Side-chain replacements in a minibinder against ribosome-binding factor A

Target, ribosome-binding factor A from Bacillota: MSGTRAKKRAETIKEEVSDIISSKLKDPRVGFTTVTAVEASKDIHYVTVYVSILGDENQQKETMETLKNAAGFIRTELGTRIRIRHVPELRFVQDRAMEQHAQINALIKQINEENSHGDEKH

Starting minibinder, 87 residues: QSKKKKKLSSLIRRLIRLLYRLQRKEERTSRRRYRRRLKEAEDDDDDDDDEIEELKKRHKTHLKNERKQWRSMIRKFKKLLRKNEQQ

The two are predicted to dock like this:
């Protein structure tokens, strides 16, 4: 009984955080971000939000820093959207395990290197 | 120099293909999730039309924002491809 409600709540949090990131963060440093998973602690004091970011290493780093700095804002928005007695603290962790995203990011890096800097053929 | 331009074009074309493929996969996932949430809301005895309308609005806004991000990223690399193939 409680397991089904916990899973539904985690999915709701995932959906709402996804929407908040895509629609409410107006920071141009936030790259193309996908929320891949959400894990809540047993006592629901904090929630770990796993994100995958499309971009080169600098864009990925800047996006993670922006999400970390915006964690309070995102938590406040989440609290207006869900009926939960204690809104959990959010912790963002980069998910690098998605094969398709990793392939895309490797290509972006390679293209940027080929376009910006030559090798010894300069 | 021609080999280097040809290699860059090949990488960009591959990237564009992968971006479209991922976009289609993520849109299918988003639509599947929306249909599930809509069905759950329609089956609930205590909901009303306002809840269903809000789900629809959020889904449309989500798709619009997602497509804008995909369009911007893909357009950037399509422009780079055209520039590389011109000279």
């Amino acid at each position: 009984m409680s397991g089904t409600r916990a899973k539904k709540r985690a999915e709701t949090i995932k959906e709402e955080v996804s929407d908040i990131i895509s629609s409410k963060l107006k920071d141009p440093r936030v790259g193309f971000t996908t929320v891949t998973a959400v894990e809540a602690s047993k006592d629901i004091h904090y929630v770990t939000v796993y994100v995958s970011i499309l971009g080169d290493e600098n864009q990925q780093k800047e996006t993670m820093e922006t999400l970390k700095n915006a964690a309070g804002f995102i938590r406040t928005e989440l609290g207006t959207r869900i009926r939960i007695r204690h809104v959990p603290e959010l912790r963002f962790v980069q998910d690098r395990a998605m094969e398709q995203h990793a392939q895309i990011n490797a290509l972006i890096k390679q293209i940027n290197e080929e376009n910006s800097h030559g090798d010894e053929k300069h | 120099q021609s080999k280097k331009k040809k290699k860059l074009s090949s990488l960009i074309r591959r990237l564009i293909r992968l971006l479209y493929r991922l976009q289609r996969k993520e849109e299918r996932t988003s639509r599947r999730r929306y249909r599930r949430r809509l069905k759950e809301a329609e089956d609930d005895d205590d909901d009303d039309d306002d809840e269903i309308e809000e789900l629809k609005k959020r889904h449309k806004t989500h798709l619009k924002n997602e497509r804008k991000q995909w369009r911007s990223m893909i357009r950037k690399f399509k422009k780079l491809l055209r520039k590389n193939e011109q000279q």

The site had a hydrophobic helical face, formed by target Ile104, Leu107, Ile108 and Ile111, against which the binder's first helix laid a row of mostly leucine side chains. The second helix covered target loop residues Phe32 and Leu54, and binder arginines paired with target Glu15 and Glu16. All structures and binding effects described here were predictions, presumably reasonable ones, and none was measured.

1. The L11Y mutant ranked about level with the parent sequence, the best design so far. In the first helix, Leu11 had rested on target Gln110 and Ile111. Tyrosine kept both, reached target Leu107 and Glu114, and hydrogen-bonded to Gln110. The position apparently had room for a ring but did not profit from it, and leucine was retained.

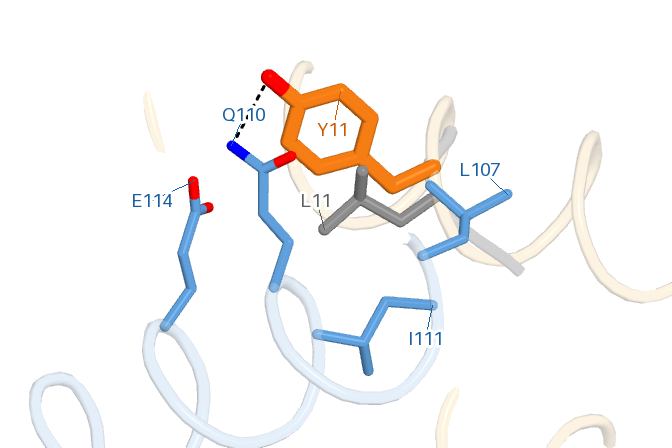
L11Y beside target Leu107, Gln110, Ile111 and Glu114, with the old side chain gray, the new one orange and the target blue. Each close-up shows one of several predicted models, with close polar atoms joined by dashes; the description keeps to bonds found in a majority of the models.

2. Combining L15W, L18I, R33I and Q69E made binding far less likely, by the model, and no reliable pose emerged. Binder Leu15 and Leu18 had lain on the hydrophobic face, Arg33 had paired with target Glu15, and Gln69 had touched target Phe32. Crowding by tryptophan was plausible, but could not be separated from the other replacements.

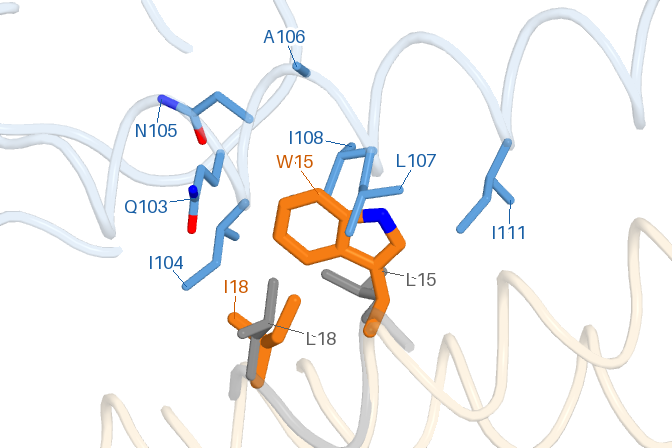
L15W and L18I, superimposed on the parent pose, near target Ile104, Leu107, Ile108 and Ile111.

3. With L15M alone, the modelled interaction became much weaker. Like the leucine, Met15 touched target Ile104, Leu107, Ile108 and Ile111, so the contacts did not explain the loss. This central position may have needed the shape of leucine, which is branched and less flexible than methionine.

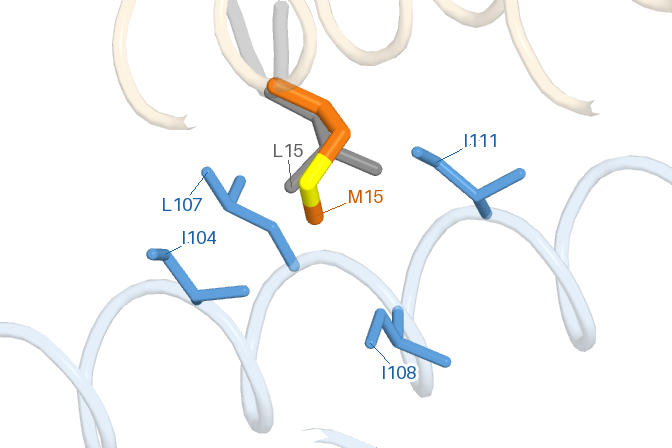
L15M among target Ile104, Leu107, Ile108 and Ile111.

4. The mutant carrying L22F, E26R, E66R and L80Y ranked far worse. Binder residue 22 kept target Ile104 but exchanged Gln100 for Leu54 and His101, while the other three positions were marginal to the interface before and after. Binder Lys25 lost its hydrogen bond to target Gln100, and Arg37 its salt bridge to target Glu15. No single replacement could be blamed.

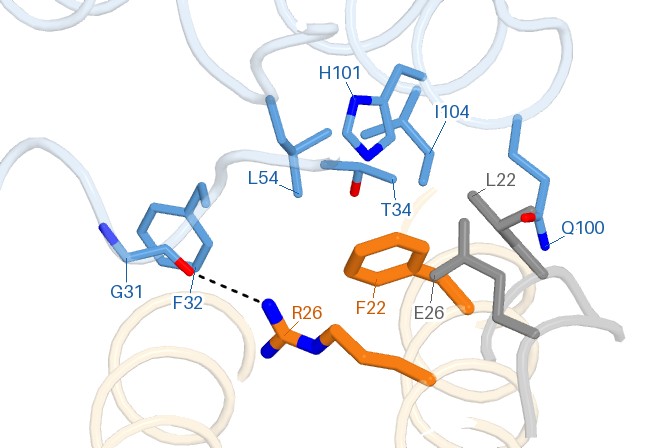
L22F and E26R with target Phe32, Thr34, Leu54, Gln100, His101 and Ile104.

5. E26L weakened the modelled interaction. Glu26, in the binder's first helix, had only grazed target Thr34 and His101, and leucine grazed Thr34 alone. Such faint contacts explained little, although a carboxylate may have suited these polar neighbours better than a hydrocarbon.

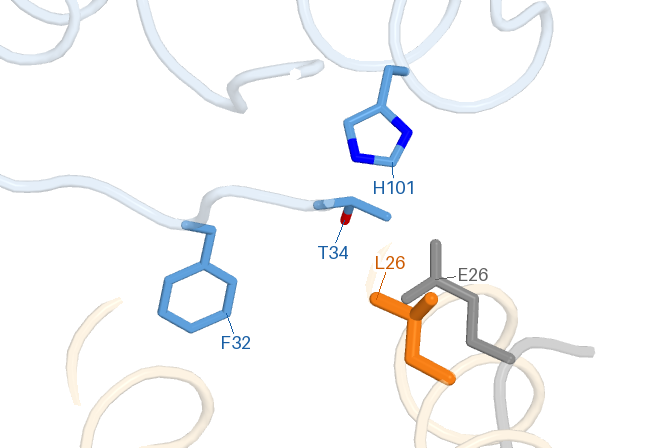
E26L near target Phe32, Thr34 and His101.

6. R37D left the ranking essentially unchanged and was not adopted. Binder Arg37 had formed a salt bridge with target Glu15, whereas aspartate merely brushed target Lys8. Binder Arg33 gained a salt bridge to target Glu11, which perhaps compensated for the reversed charge.

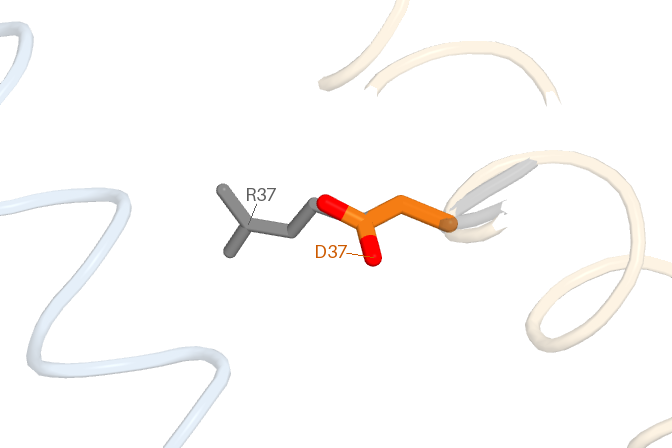
R37D, with the parent superimposed on the new pose and no target residue near enough to draw.

7. Together, K7H, L15F, K25Y and R33H ranked far below the parent sequence, and the model could not place the binder with confidence. The mutant gave up binder Lys7, Lys25 and Arg33, the polar partners of target Glu114, Gln100 and Glu15, and put a ring at the centre of the hydrophobic face. Either kind of change could have been responsible.

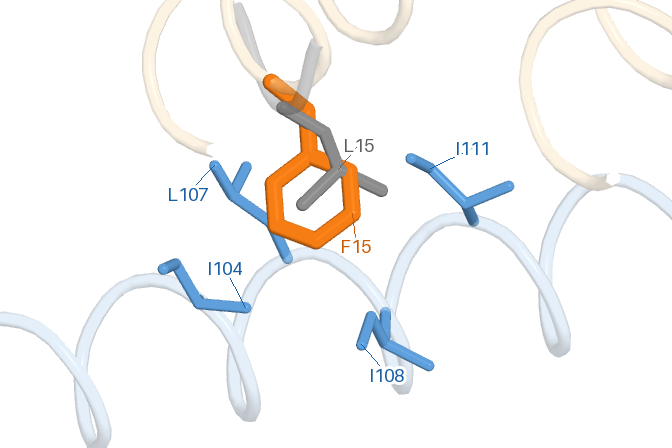
L15F, superimposed on the parent pose, among target Ile104, Leu107, Ile108 and Ile111.

8. The L18W mutant was less likely to bind, by the model. Leu18 had touched only target Ile104, and tryptophan added Met98, Gln100 and His101. However, the pose shifted, and binder Lys7, Leu8 and Leu11 lost their respective contacts with target Glu114, Ile111 and Gln110. The large ring seemed to gain its own contacts by displacing the helix.

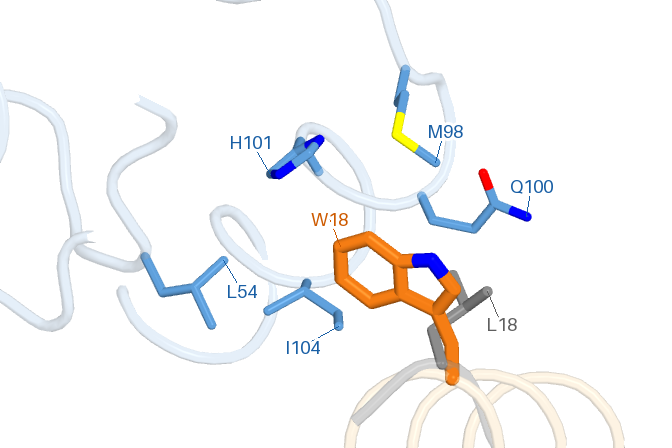
L18W with target Met98, Gln100, His101 and Ile104, the parent superimposed on the new pose.

9. The modelled interaction weakened sharply with R33E, R37L, R58E and L80V. All three binder arginines lost their salt bridges to target Glu15 or Glu16, and the peripheral residue 80 had no lasting contact. Binder Leu15 also left target Ile104. Although Arg37 alone had been dispensable, removing three positive charges and adding two negative ones probably suited this acidic patch poorly.

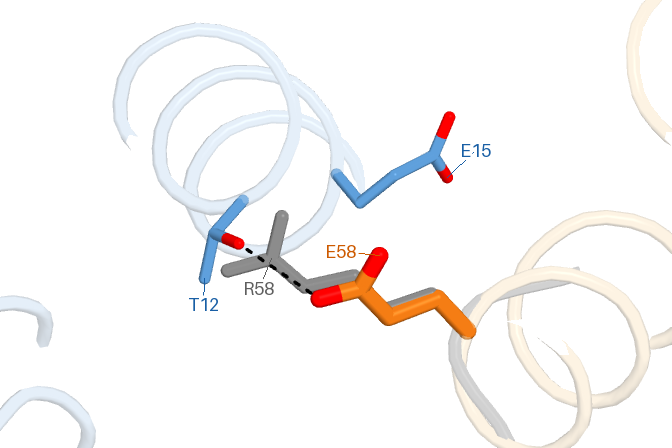
R58E near target Thr12 and Glu15, the parent superimposed on the new pose.

10. L15D ranked much worse. Aspartate kept target Ile104 and Leu107 and touched Gln103, but lost Ile108 and Ile111. The pose moved, breaking contacts made by binder Lys7, Leu8 and Leu11. A charge is costly to bury among hydrocarbon side chains, which probably compounded the loss of leucine's shape.

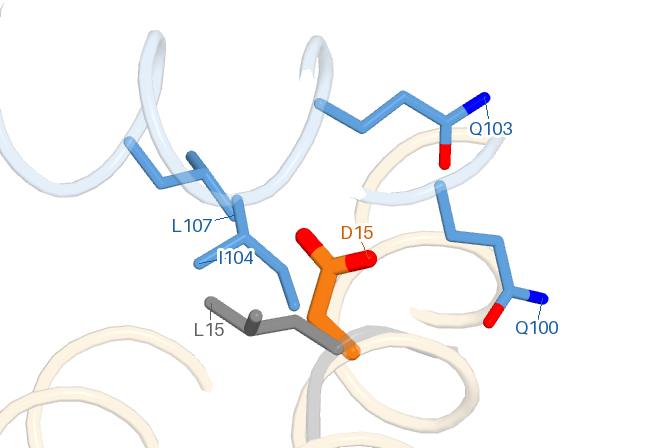
L15D with target Gln100, Gln103, Ile104 and Leu107, the parent superimposed on the new pose.

11. Q69Y made no appreciable difference to the ranking. Tyrosine lay against target Phe32, as glutamine had, while binder Met73, one turn along the second helix, lost its contact with that ring. One contact may simply have been traded for another, and the parent sequence was kept.

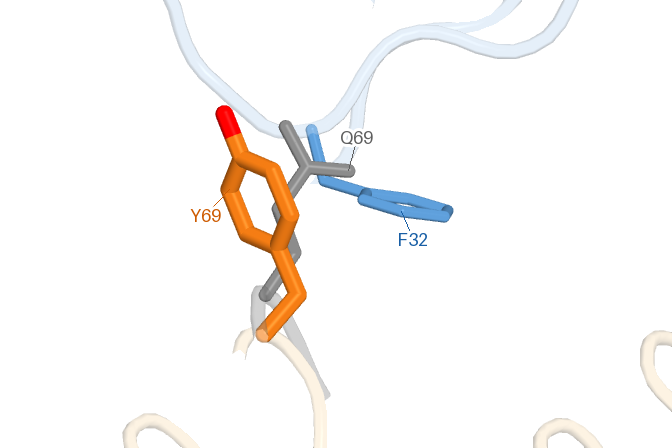
Q69Y against target Phe32.

12. A mutant with K4M, L18V, E26L and L80F was far less likely to bind, by the model. Binder residue 4 stayed clear of the target, Val18 kept target Ile104, and Phe80 settled against target Ile111 and Asn115. Leu26 made no stable contact, and binder Lys25 lost its hydrogen bond to target Gln100. E26L had been unfavorable alone, but its share here was unknown.

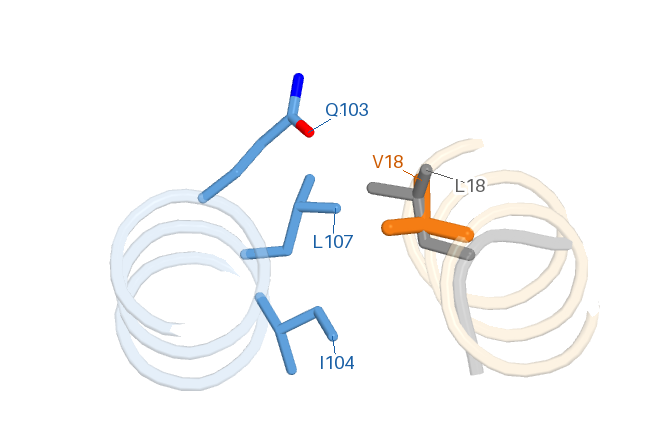
L18V near target Gln103, Ile104 and Leu107.

13. I12Y strengthened the modelled interaction, and this mutant became the parent sequence. Tyrosine lay on target Ile111, as isoleucine had. Elsewhere, binder Lys4 and Leu8 gained contact with target Glu114 and binder Arg36 paired with target Glu11, although Leu15 lost target Ile111. The larger side chain may have helped by subtly reseating the first helix.

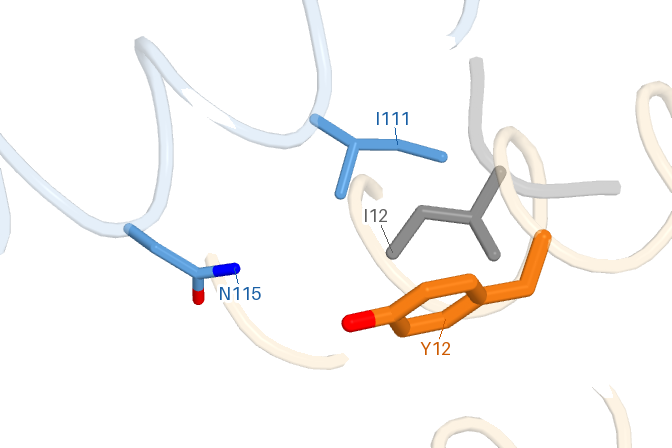
I12Y beside target Ile111 and Asn115.

14. K25R ranked about the same as the new parent sequence and was set aside. Arginine preserved the lysine's hydrogen bond to target Gln100 and also lay against that residue. Either long, basic donor appeared adequate at this point on the first helix.

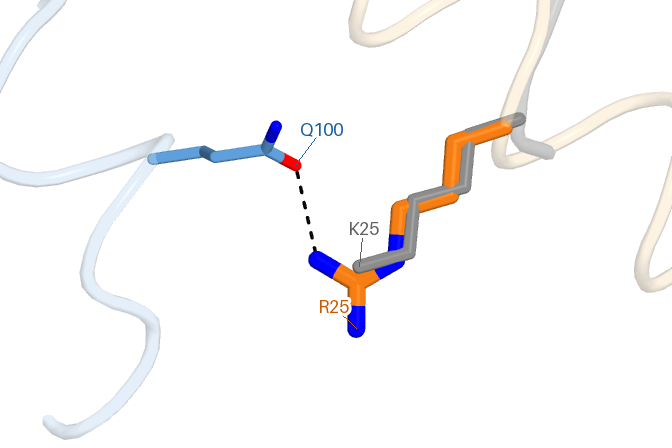
K25R beside target Gln100.

15. The combination of L8K, Y12I, L22Y and N65H ranked worse. Binder Leu8 had lain against target Ile111, Glu114 and Asn115, which lysine only skimmed. Ile12 kept target Ile111, Tyr22 lost target His101 but hydrogen-bonded to Gln103, and residue 65 moved from target Asp19 to Ser22. Undoing the favorable tyrosine at 12 probably contributed, as may the loss of packing at 8.

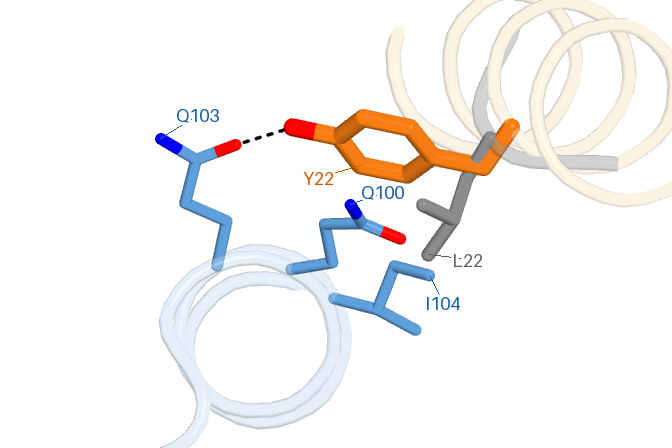
L22Y with target Gln100, Gln103 and Ile104, the parent superimposed on the new pose.

16. With Q1M, L18A, T61R and Q69K, binding became more likely by the model, and all four passed into the parent sequence. Binder Thr61 had scarcely reached target Asp19, whereas arginine formed salt bridges with both Glu16 and Asp19, despite lying near target Arg81. Ala18 still touched target Ile104, and binder Leu15 regained target Ile111. Lys69 lost target Ser22 but kept Phe32 and a hydrogen bond to the Thr33 backbone, while residue 1 remained free. The new salt bridges were a plausible cause, though no replacement was tested alone.

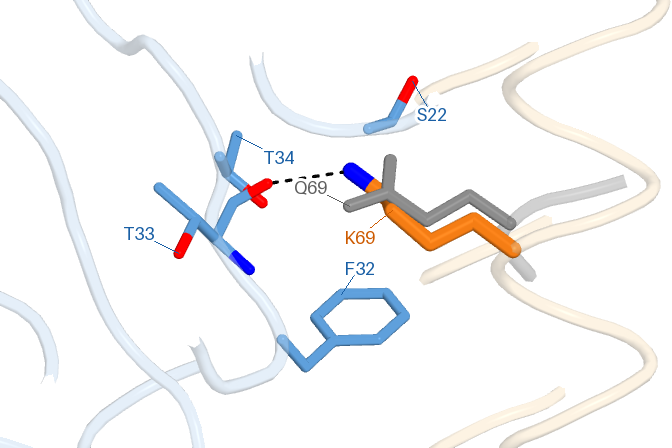
Q69K with target Ser22, Phe32, Thr33 and Thr34.

17. K4L, L8A, R58E and E66D together made the modelled interaction much weaker, and the pose shifted. Binder residue 4 left target Gly118, Ala8 lost the leucine's hold on target Ile111, Glu114 and Asn115, and residue 66 lost a faint contact with target Ser18. Binder Arg58 had engaged target Thr12, Glu16 and the Arg81 backbone, but glutamate sat near the like-charged target Asp19. Lost packing and repulsion could both have contributed.

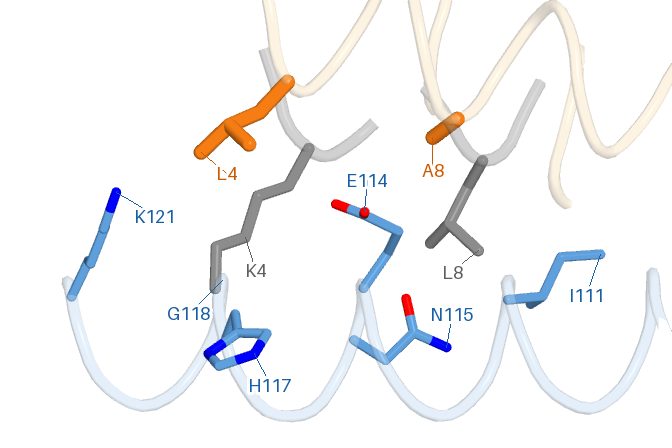
K4L and L8A near target Ile111, Glu114, Asn115 and Gly118.

18. The L11F, R14L, A18L and E51P mutant ranked far worse, also in an altered pose. Binder residue 11 exchanged target Gln110 and Ile111 for Leu107, which binder residue 14 no longer reached, while Leu18 kept target Ile104. Proline removed the salt bridge from binder Glu51 to target Lys8 and, lacking a backbone amide hydrogen, may have disturbed the second helix. The individual effects remained unresolved.

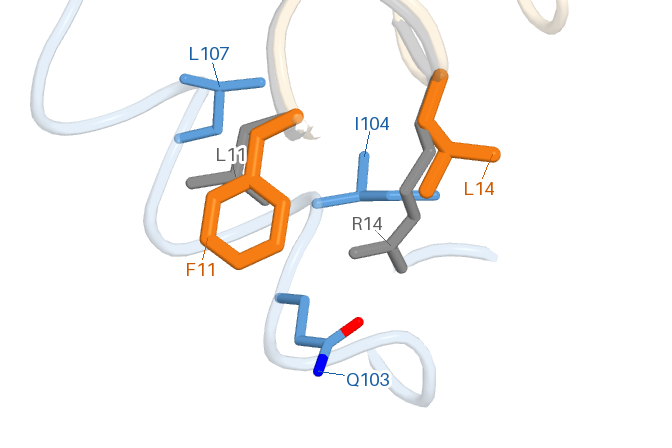
L11F and R14L near target Gln103, Ile104 and Leu107, the parent superimposed on the new pose.

The best design was mutant 16, which carried Q1M, I12Y, L18A, T61R and Q69K. It ranked far better than the starting design, and its interface was predicted with confidence.

Final sequence: MSKKKKKLSSLYRRLIRALYRLQRKEERTSRRRYRRRLKEAEDDDDDDDDEIEELKKRHKRHLKNERKKWRSMIRKFKKLLRKNEQQ

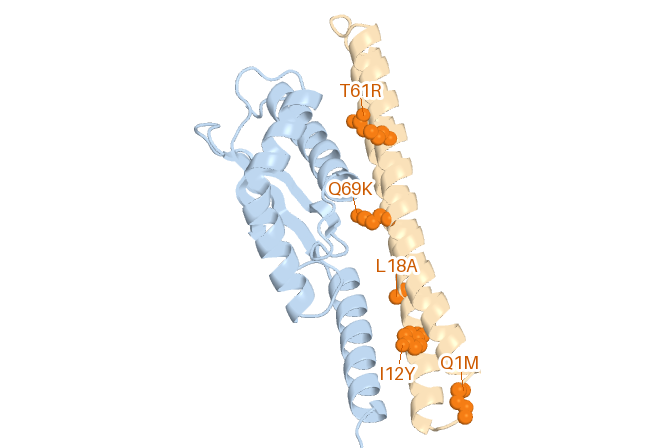
The final complex, with the target pale blue, the binder pale orange and side chains differing from the start as orange spheres.

Overall, the predictions favored a helix fitted closely to target Ile104, Leu107, Ile108 and Ile111. At its centre, binder position 15 called for leucine, since methionine and aspartate each ranked far worse. Tyrosine was preferred to isoleucine at 12, whereas position 18 accepted alanine and fared worse with tryptophan. Leucines at 8, 11, 19 and 22 completed this surface, with Lys69, Trp70 and Met73 covering target Phe32 and Met73 also reaching Leu54, although most of these were not tested singly.

Around this core, the predictions favored glutamate over leucine at binder position 26 and accepted lysine or arginine at 25, facing target Gln100. The best design met target Glu11, Glu15, Glu16 and Asp19 with arginines at 36, 37, 58 and 61, and target Lys8 with Asp47 and Glu51. The changes to avoid, by the model, were a buried charge on the hydrophobic face, bulk that displaced the first helix and, on the evidence of combined replacements only, stripping several positive charges from opposite the acidic patch or putting glutamate at 58.